The target was argininosuccinate lyase from Methylobacterium, possibly just one domain of it, and the starting design was a 65-residue minibinder.

Target sequence: MLNTALRLAALAAIFAPGLALAQSKQDFTLVNRTGYQIDEVYVGPVSSSEWGKDVMGKDAIDDGESADISFQGGGGCKWDIRVVYNDGDAAEFHNVNLCDITKVSLFWNRKAGTTRAVAE

Starting design: QRVFEVPVPKDPEFNASFGEIRAARRAGLISDAEKERLKAELYREVNARRAAEGEPPLSDPESKQ

Here is the predicted structure of the unmutated complex.
Amino acid sequence: MLNTALRLAALAAIFAPGLALAQSKQDFTLVNRTGYQIDEVYVGPVSSSEWGKDVMGKDAIDDGESADISFQGGGGCKWDIRVVYNDGDAAEFHNVNLCDITKVSLFWNRKAGTTRAVAE
Amino acid sequence: QRVFEVPVPKDPEFNASFGEIRAARRAGLISDAEKERLKAELYREVNARRAAEGEPPLSDPESKQ
């Protein structure tokens, strides 16, 4: 079958573009160290007036766990991030350069009553 | 590395109702579409109350405000 030979050549894909399709410059790991469950995560370009869909679906990020946030490519490097905890409170972080980091760790700042984020 | 935290409004009445919607979704009692519809209605109702009280609106998925 001509199809089989083409699939082998496409799978060899001369470069690992299949892996590139699974990874973008903006990809990062969100690490939950807050003591609370995170139920929703939104990432939206700073240029957009809308958040779009929650990227977690039915999943949540329990305290001590992490989630890999994958991007489809394009859209630039500057993004806003919004997380919603299981009690409905939200935390937002604006104008984050996701091309420069691979991990965002969230902590609860008890004195301020807010979420603190550390990007690495 | 620095990360800029942005304060967002908190609303205990929203939190209670949203918690029920999320619990129903996780239990499979409502679909994703029903969750999104109920969530949008909740934001609308709560933000109408907040506006009547002079409070800034809660951010929702359709508006980064």
């Amino acid at each position: 079958m001509l199809n089989t030979a083409l699939r082998l050549a496409a799978l060899a894909a001369i470069f690992a573009p299949g892996l590139a399709l699974a990874q973008s410059k903006q990809d990062f790991t969100l690490v939950n160290r807050t003591g609370y469950q995170i139920d929703e995560v939104y990432v939206g370009p700073v240029s957009s007036s809308e958040w779009g869909k929650d990227v977690m679906g039915k999943d949540a990020i329990d305290d001590g766990e992490s989630a890999d946030i994958s991007f489809q490519g394009g859209g630039g490097c500057k993004w806003d991030i919004r997380v919603v905890y299981n009690d409905g409170d939200a935390a937002e972080f604006h104008n984050v350069n996701l091309c420069d980091i691979t991990k965002v760790s969230l902590f609860w700042n008890r004195k301020a009553g807010t979420t603190r984020a550390v990007a690495e | 590395q620095r990360v800029f935290e942005v304060p967002v409004p908190k609303d205990p009445e929203f939190n209670a109702s949203f918690g029920e919607i999320r619990a129903a979704r996780r239990a499979g009692l409502i679909s994703d579409a029903e969750k999104e519809r109920l969530k949008a209605e909740l934001y609308r109702e709560v933000n109408a109350r907040r506006a009547a009280e002079g409070e800034p609106p809660l951010s929702d998925p359709e508006s980064k405000q």

All structures and effects on binding described here were computed, and none was measured.

The binder laid two helices and its terminal loops across the target's strands. Its N-terminal loop followed the target's D89 to H94 and reached A117 and A119. From the first helix, F18 rested on the target's E40, V84 and G88, while basic side chains from both helices paired with the target's D39 and E40. The C-terminal loop met the target around W51. Each mutant was compared with the template, meaning the best design up to that point.

## Mutant 1: Q1R and R22A

The binder's terminal Q1 lay against the target's A119, and R22, in the first helix, formed a salt bridge with the target's D39 and a hydrogen bond to the N86 backbone. Predicted affinity fell. No reliable pose emerged, and although alanine cannot make arginine's polar bonds, neither change could be blamed separately.

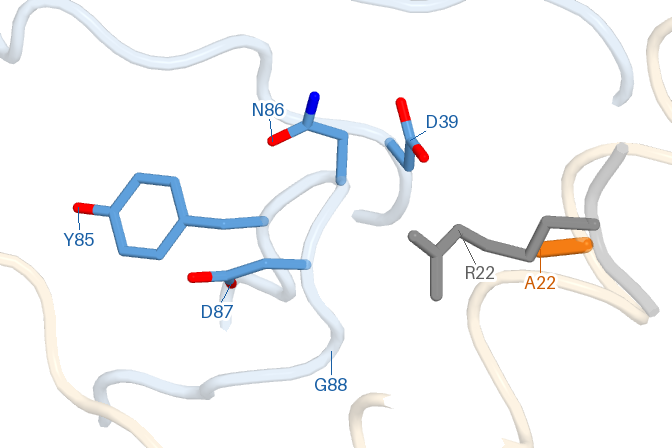
R22A laid onto the template's pose near the target's D39 and N86, with the old side chain gray, the new one orange and target residues blue. Only one of the repeated predictions is pictured each time, with dashes for its possible hydrogen bonds; the discussion ignores those that don't recur across predictions.

## Mutant 2: R22Y

The same arginine, bonded to the target's D39 and N86, became tyrosine. This was a poorer predicted binder, with no dependable placement. A bulky, neutral ring may have fitted badly beside the aspartate.

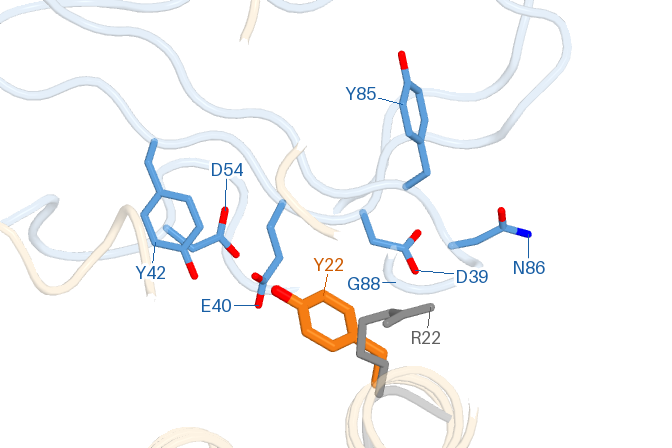
R22Y overlaid on the template's pose, with the target's D39, E40 and N86.

## Mutant 3: R49K

R49, in the binder's second helix, had no consistent contact with the target. With lysine there, the modelled interface deteriorated and the pose became uncertain. Contacts did not explain this; the starting pose may simply have been fragile.

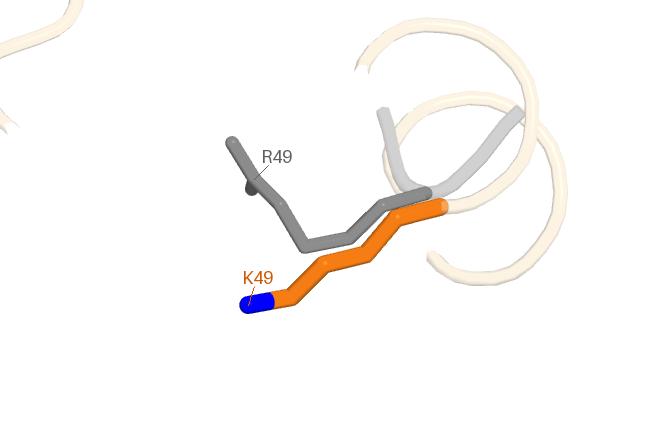
R49K overlaid on the template's pose, with no target residue near enough to draw.

## Mutant 4: R25A and K64L

The binder's R25 leaned on the target's K58. K64, in the C-terminal loop, hydrogen-bonded to the target's P45 and S48 backbone and paired with D80. Predicted affinity dropped, and the binder could not be placed reliably. Leucine lacks the amine that suited those oxygens, though R25A may also have contributed.

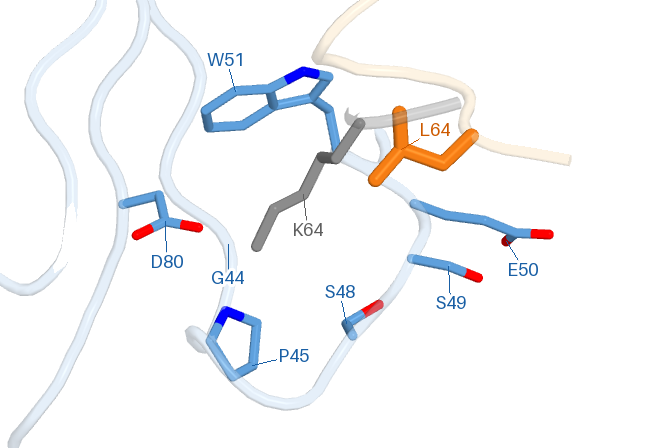
K64L overlaid on the template's pose, by the target's P45, S48, W51 and D80.

## Mutant 5: K10V and E62M

Both changes fell in binder loops, where K10 lay against the target's D89 and E62 only grazed S49 and E50. The modelled interface deteriorated, leaving no trustworthy pose. Removing a positive charge beside D89 was one possible cause.

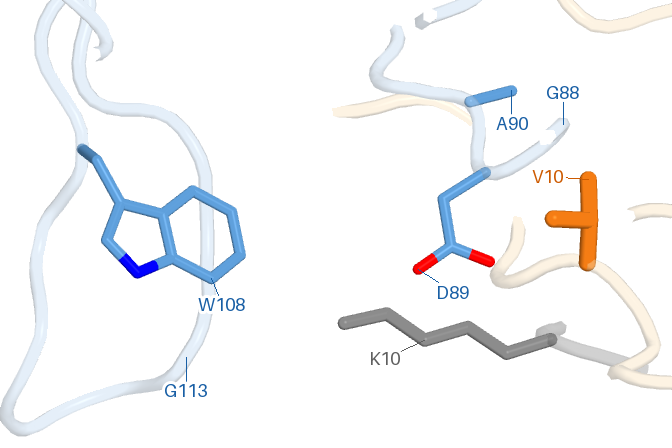
K10V overlaid on the template's pose, near the target's G88, D89 and A90.

## Mutant 6: D60V and P61Y

In the binder's C-terminal loop, D60 brushed the target's W51, while P61 sat on Y42 and shared a backbone hydrogen bond with W51. The pair made a poorer predicted binder with an unresolved pose. Proline may have held the loop in shape for that bond.

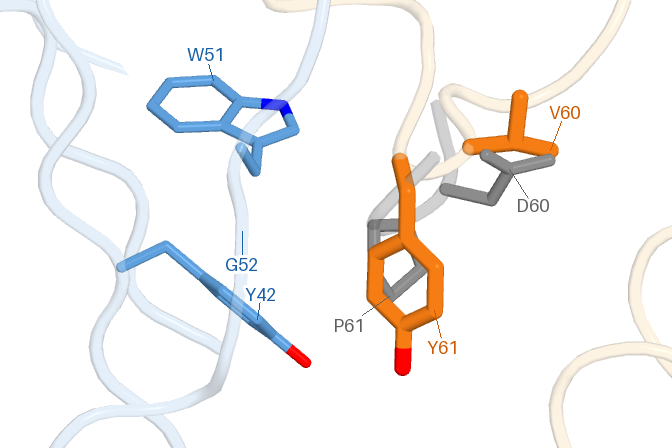
P61Y and D60V overlaid on the template's pose, beside the target's Y42, W51 and G52.

## Mutant 7: Q1L

Leucine replaced the binder's first residue, which touched the target's A119. Predicted affinity declined, and no convincing pose was found. So small a terminal contact offered little explanation.

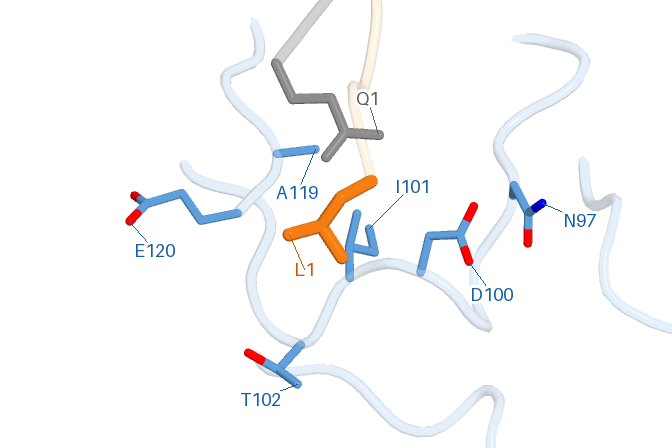
Q1L overlaid on the template's pose, near the target's I101, A119 and E120.

## Mutant 8: F14I and K64Y

F14, in the binder's first helix, skimmed the target's G88, and K64 bonded to the target's D80 and the backbone around S48. The modelled interface worsened, and its geometry was uncertain. Loss of the lysine's charge was again plausible, but was not tested alone.

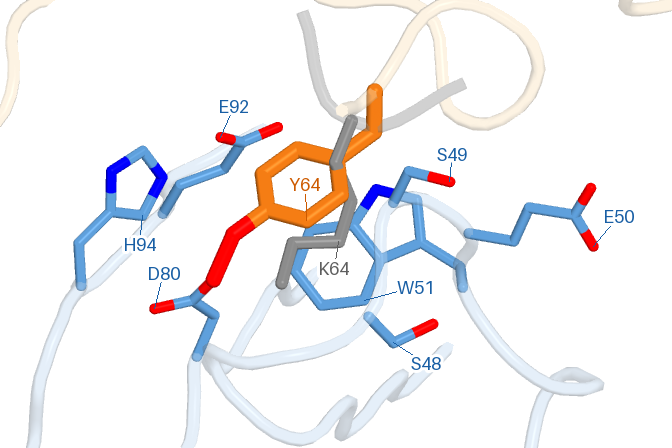
K64Y with the target's S48, W51 and D80.

## Mutant 9: N15Y, R25D and P61S

The binder's N15 hydrogen-bonded to the target's D89 and the D87 backbone, R25 touched the target's K58, and P61 met Y42 and W51. Predicted affinity fell, again without a settled pose. Losing the compact amide or the rigid proline could have mattered, as could adding an acid near an acidic surface.

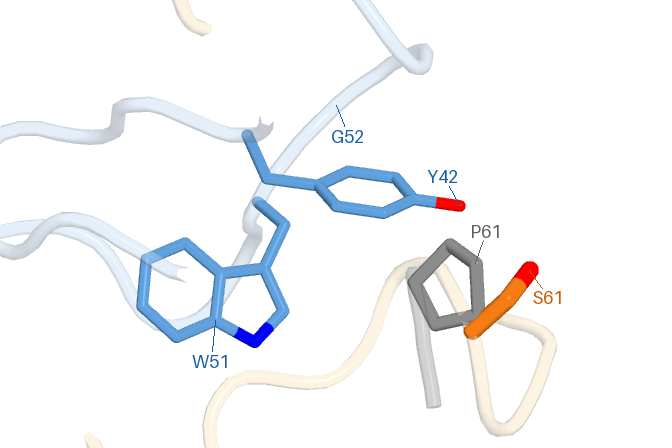
P61S beside the target's Y42, W51 and G52.

## Mutant 10: F18Y and D60T

The binder's F18 covered the target's E40, V84 and G88, whereas D60 hardly reached W51. The modelled interface improved greatly, and this mutant became the template. Y18 kept the ring's contacts, added the target's N86 and hydrogen-bonded to D39 and E40, while T60 remained peripheral. The binder's R26 lost its salt bridge to the target's D39. The new hydroxyl bonds could have helped, but so could removing the negative charge of D60.

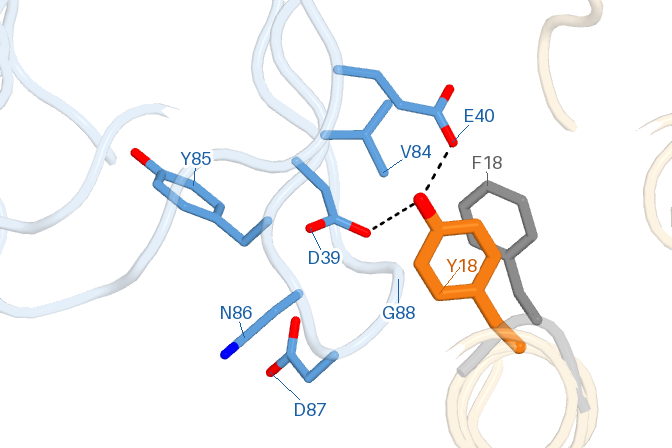
F18Y among the target's D39, E40, V84, N86 and G88.

## Mutant 11: F14Y

The binder's F14, now resting on the target's G88, gained a hydroxyl. The result was a poorer predicted binder. Y14 still touched G88 but found no hydrogen-bond partner on the target, and the neighboring N15 lost its packing against the target's D87 and G88. The hydroxyl may have disturbed the local fit.

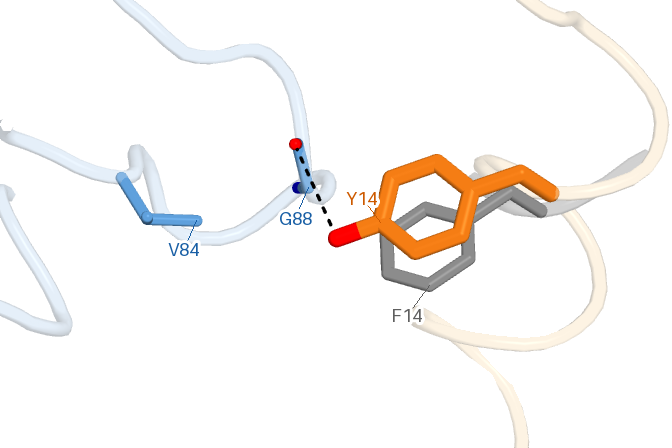
F14Y near the target's V84 and G88.

## Mutant 12: V3A, E5L and Y18L

In the binder's N-terminal loop, V3 contacted the target's F93 and A117, and E5 met F93 and T115. Y18 spanned the target's patch from D39 to G88. Predicted affinity fell sharply, and no credible pose remained. Losing both the flat ring and part of the loop's nonpolar surface probably left too little packing.

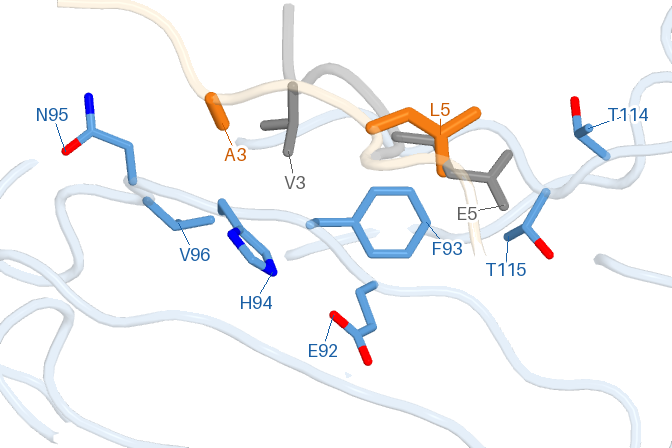
E5L and V3A near the target's F93, T114 and T115.

## Mutant 13: F4V, Y43F and K64A

The binder's F4 grazed the target's E92 to H94, Y43 hydrogen-bonded from the second helix to the target's R82, and K64 paired with D80. The modelled interface deteriorated severely, with no reliable placement. Removing the hydroxyl and the amine together probably cost polar anchors, though their shares were unknown.

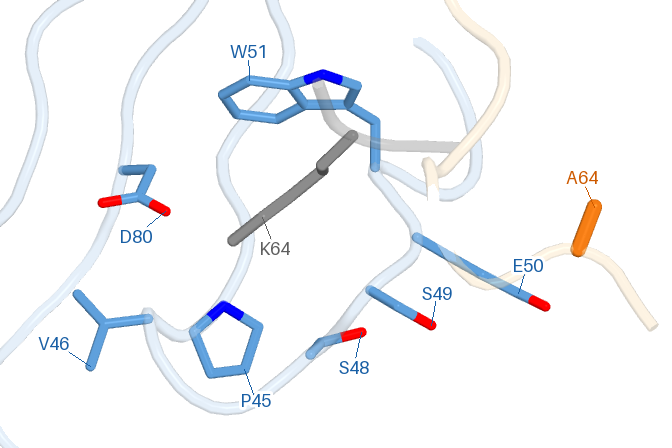
K64A overlaid on the template's pose, by the target's P45, S48, W51 and D80.

## Mutant 14: R22S

The binder's R22 now hydrogen-bonded to the target's Q37, lay against N86 and paired with D39. With serine, predicted affinity rose, giving a new template. S22 hydrogen-bonded to the target's D39, and the binder's R26 regained its salt bridge there. A small donor seemed to serve the aspartate while leaving room for R26. Alanine has no donor and tyrosine is much larger, although both had been tried on a different template.

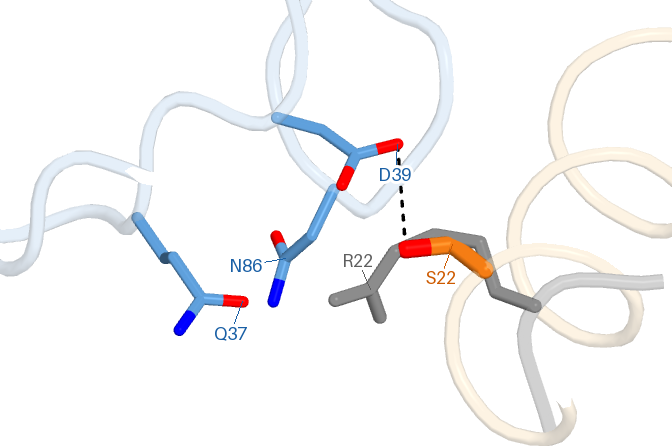
R22S with the target's Q37, D39 and N86.

## Mutant 15: F4L

The binder's F4 made only glancing contact with the target's F93 and H94. Leucine left predicted affinity essentially unchanged, and the template was kept. L4 was just as peripheral, which suggested that this side chain contributed little.

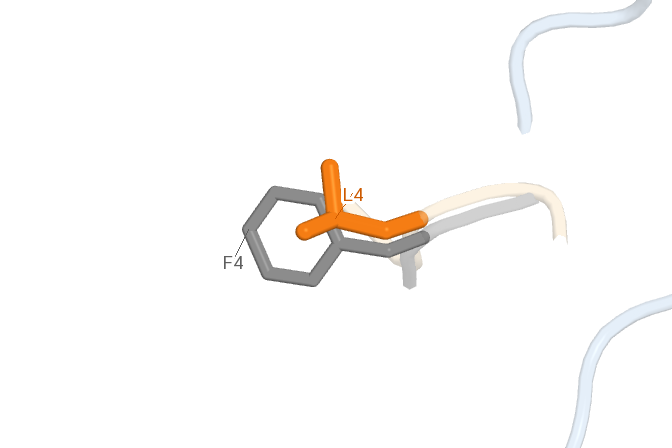
F4L, with no target residue close enough to be shown.

## Mutant 16: E5A and Y18F

The binder's E5 now touched the target's T114, and Y18 hydrogen-bonded to D39 and E40. This mutant was a better predicted binder and was carried forward. A5 settled against the target's F93, F18 covered D39, E40, V84, N86 and G88, and the binder's V3 gained a backbone hydrogen bond with the target's A117. The hydroxyl at 18 was thus dispensable here. Alanine may have suited F93 better than an acid did, but neither change was isolated.

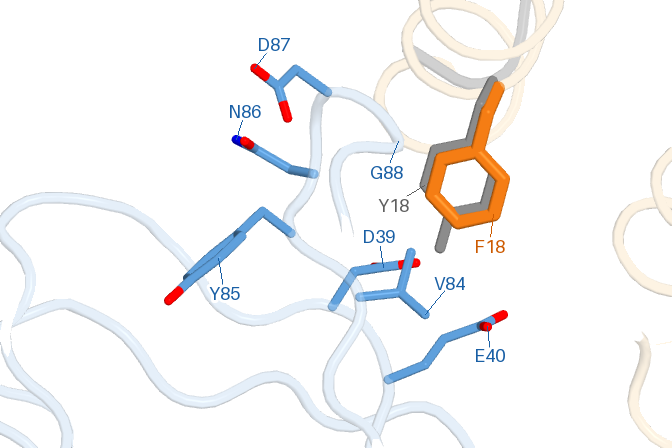
Y18F over the target's D39, E40, V84, N86 and G88.

## Mutant 17: V3E and F18I

The binder's V3 lay on the target's F93 and bonded through its backbone to A117, while F18 covered the patch around V84. Predicted affinity dropped steeply. E3 only brushed the target's A117, and I18 scarcely reached E40 and G88. A charge probably suited the nonpolar site poorly, and a branched side chain seemed unable to replace the ring.

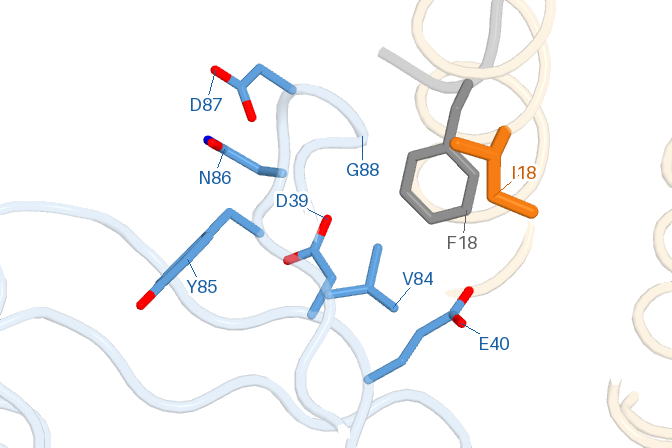
F18I by the target's E40, V84 and G88.

## Mutant 18: F4Y, G19P and R26Q

The binder's F4 skimmed the target's E92 and F93, and G19, in the first helix, skimmed N86 and D87. R26 paired with the target's D39 and hydrogen-bonded to the K58 and D59 backbone. The modelled interface improved, and the template took on all three changes. Y4 stayed marginal, P19 pressed against the target's D87, and Q26 hydrogen-bonded to Q37 and D39. The added packing or the amide's bonds may have outweighed the lost salt bridge.

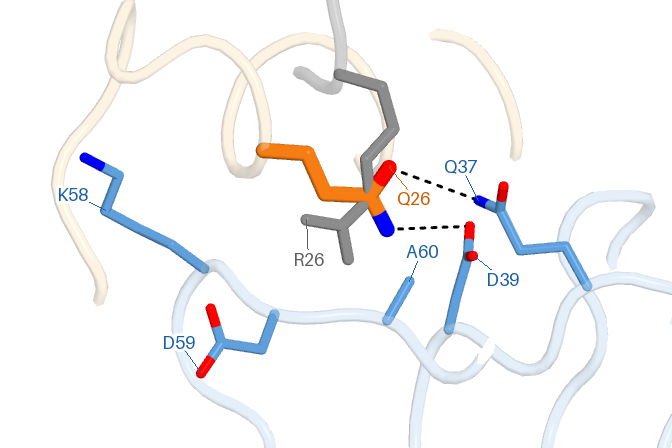
R26Q near the target's Q37, D39, K58 and D59.

## Mutant 19: F18A

Alanine replaced the binder's ring over the target's D39, E40, V84, N86 and G88. It made a far poorer predicted binder. A18 had no lasting contact, the pose shifted, and the binder's S22 and K35 lost their bonds to the target's D39 and E40, respectively. This single change implied that the ring positioned the surrounding polar contacts.

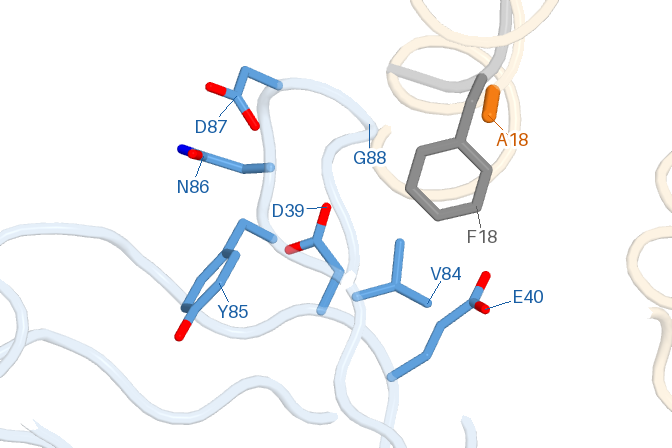
F18A with the target's D39, E40, V84, N86 and G88.

## The final design

Mutant 18 was the best overall, a far better predicted binder than the start, with a confidently modelled interface. It carried F4Y, E5A, G19P, R22S, R26Q and D60T, and position 18 had returned to phenylalanine.

Final design: QRVYAVPVPKDPEFNASFPEISAARQAGLISDAEKERLKAELYREVNARRAAEGEPPLSTPESKQ

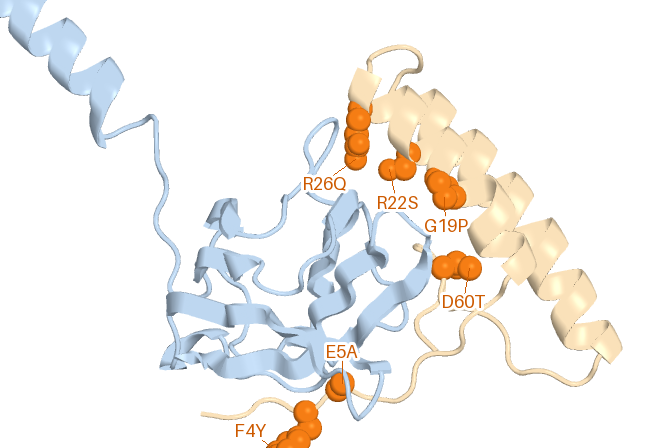
The whole final complex, with the target pale blue, the binder pale orange and side chains that differ from the start as orange spheres.

## What the target wanted

Most clearly, the predictions favored an aromatic ring at binder position 18, over the target's E40, V84 and G88. Phenylalanine and tyrosine both served, whereas every mutant with alanine, leucine or isoleucine there fared far worse. Beside the ring, they favored neutral hydrogen-bond donors at binder positions 22 and 26 for the target's D39, with the best evidence for serine at 22. The binder's K35 and K39 supplied positive charge for the target's E40.

The best model also placed small nonpolar residues at binder positions 3 and 5 against the target's F93, with backbone bonds along that loop. It kept the binder's K10 and N15 at the target's D89, Y43 at R82, P61 at Y42 and W51, and K64 at D80, and added P19 at D87. Support for these came only from contacts and combined changes. Binder position 4 tolerated different bulky side chains.

The predictions argued against losing the ring at binder position 18 and against tyrosine at 14 or 22. Less directly, they disfavored an acid at 3 and removal of the lysine at 64.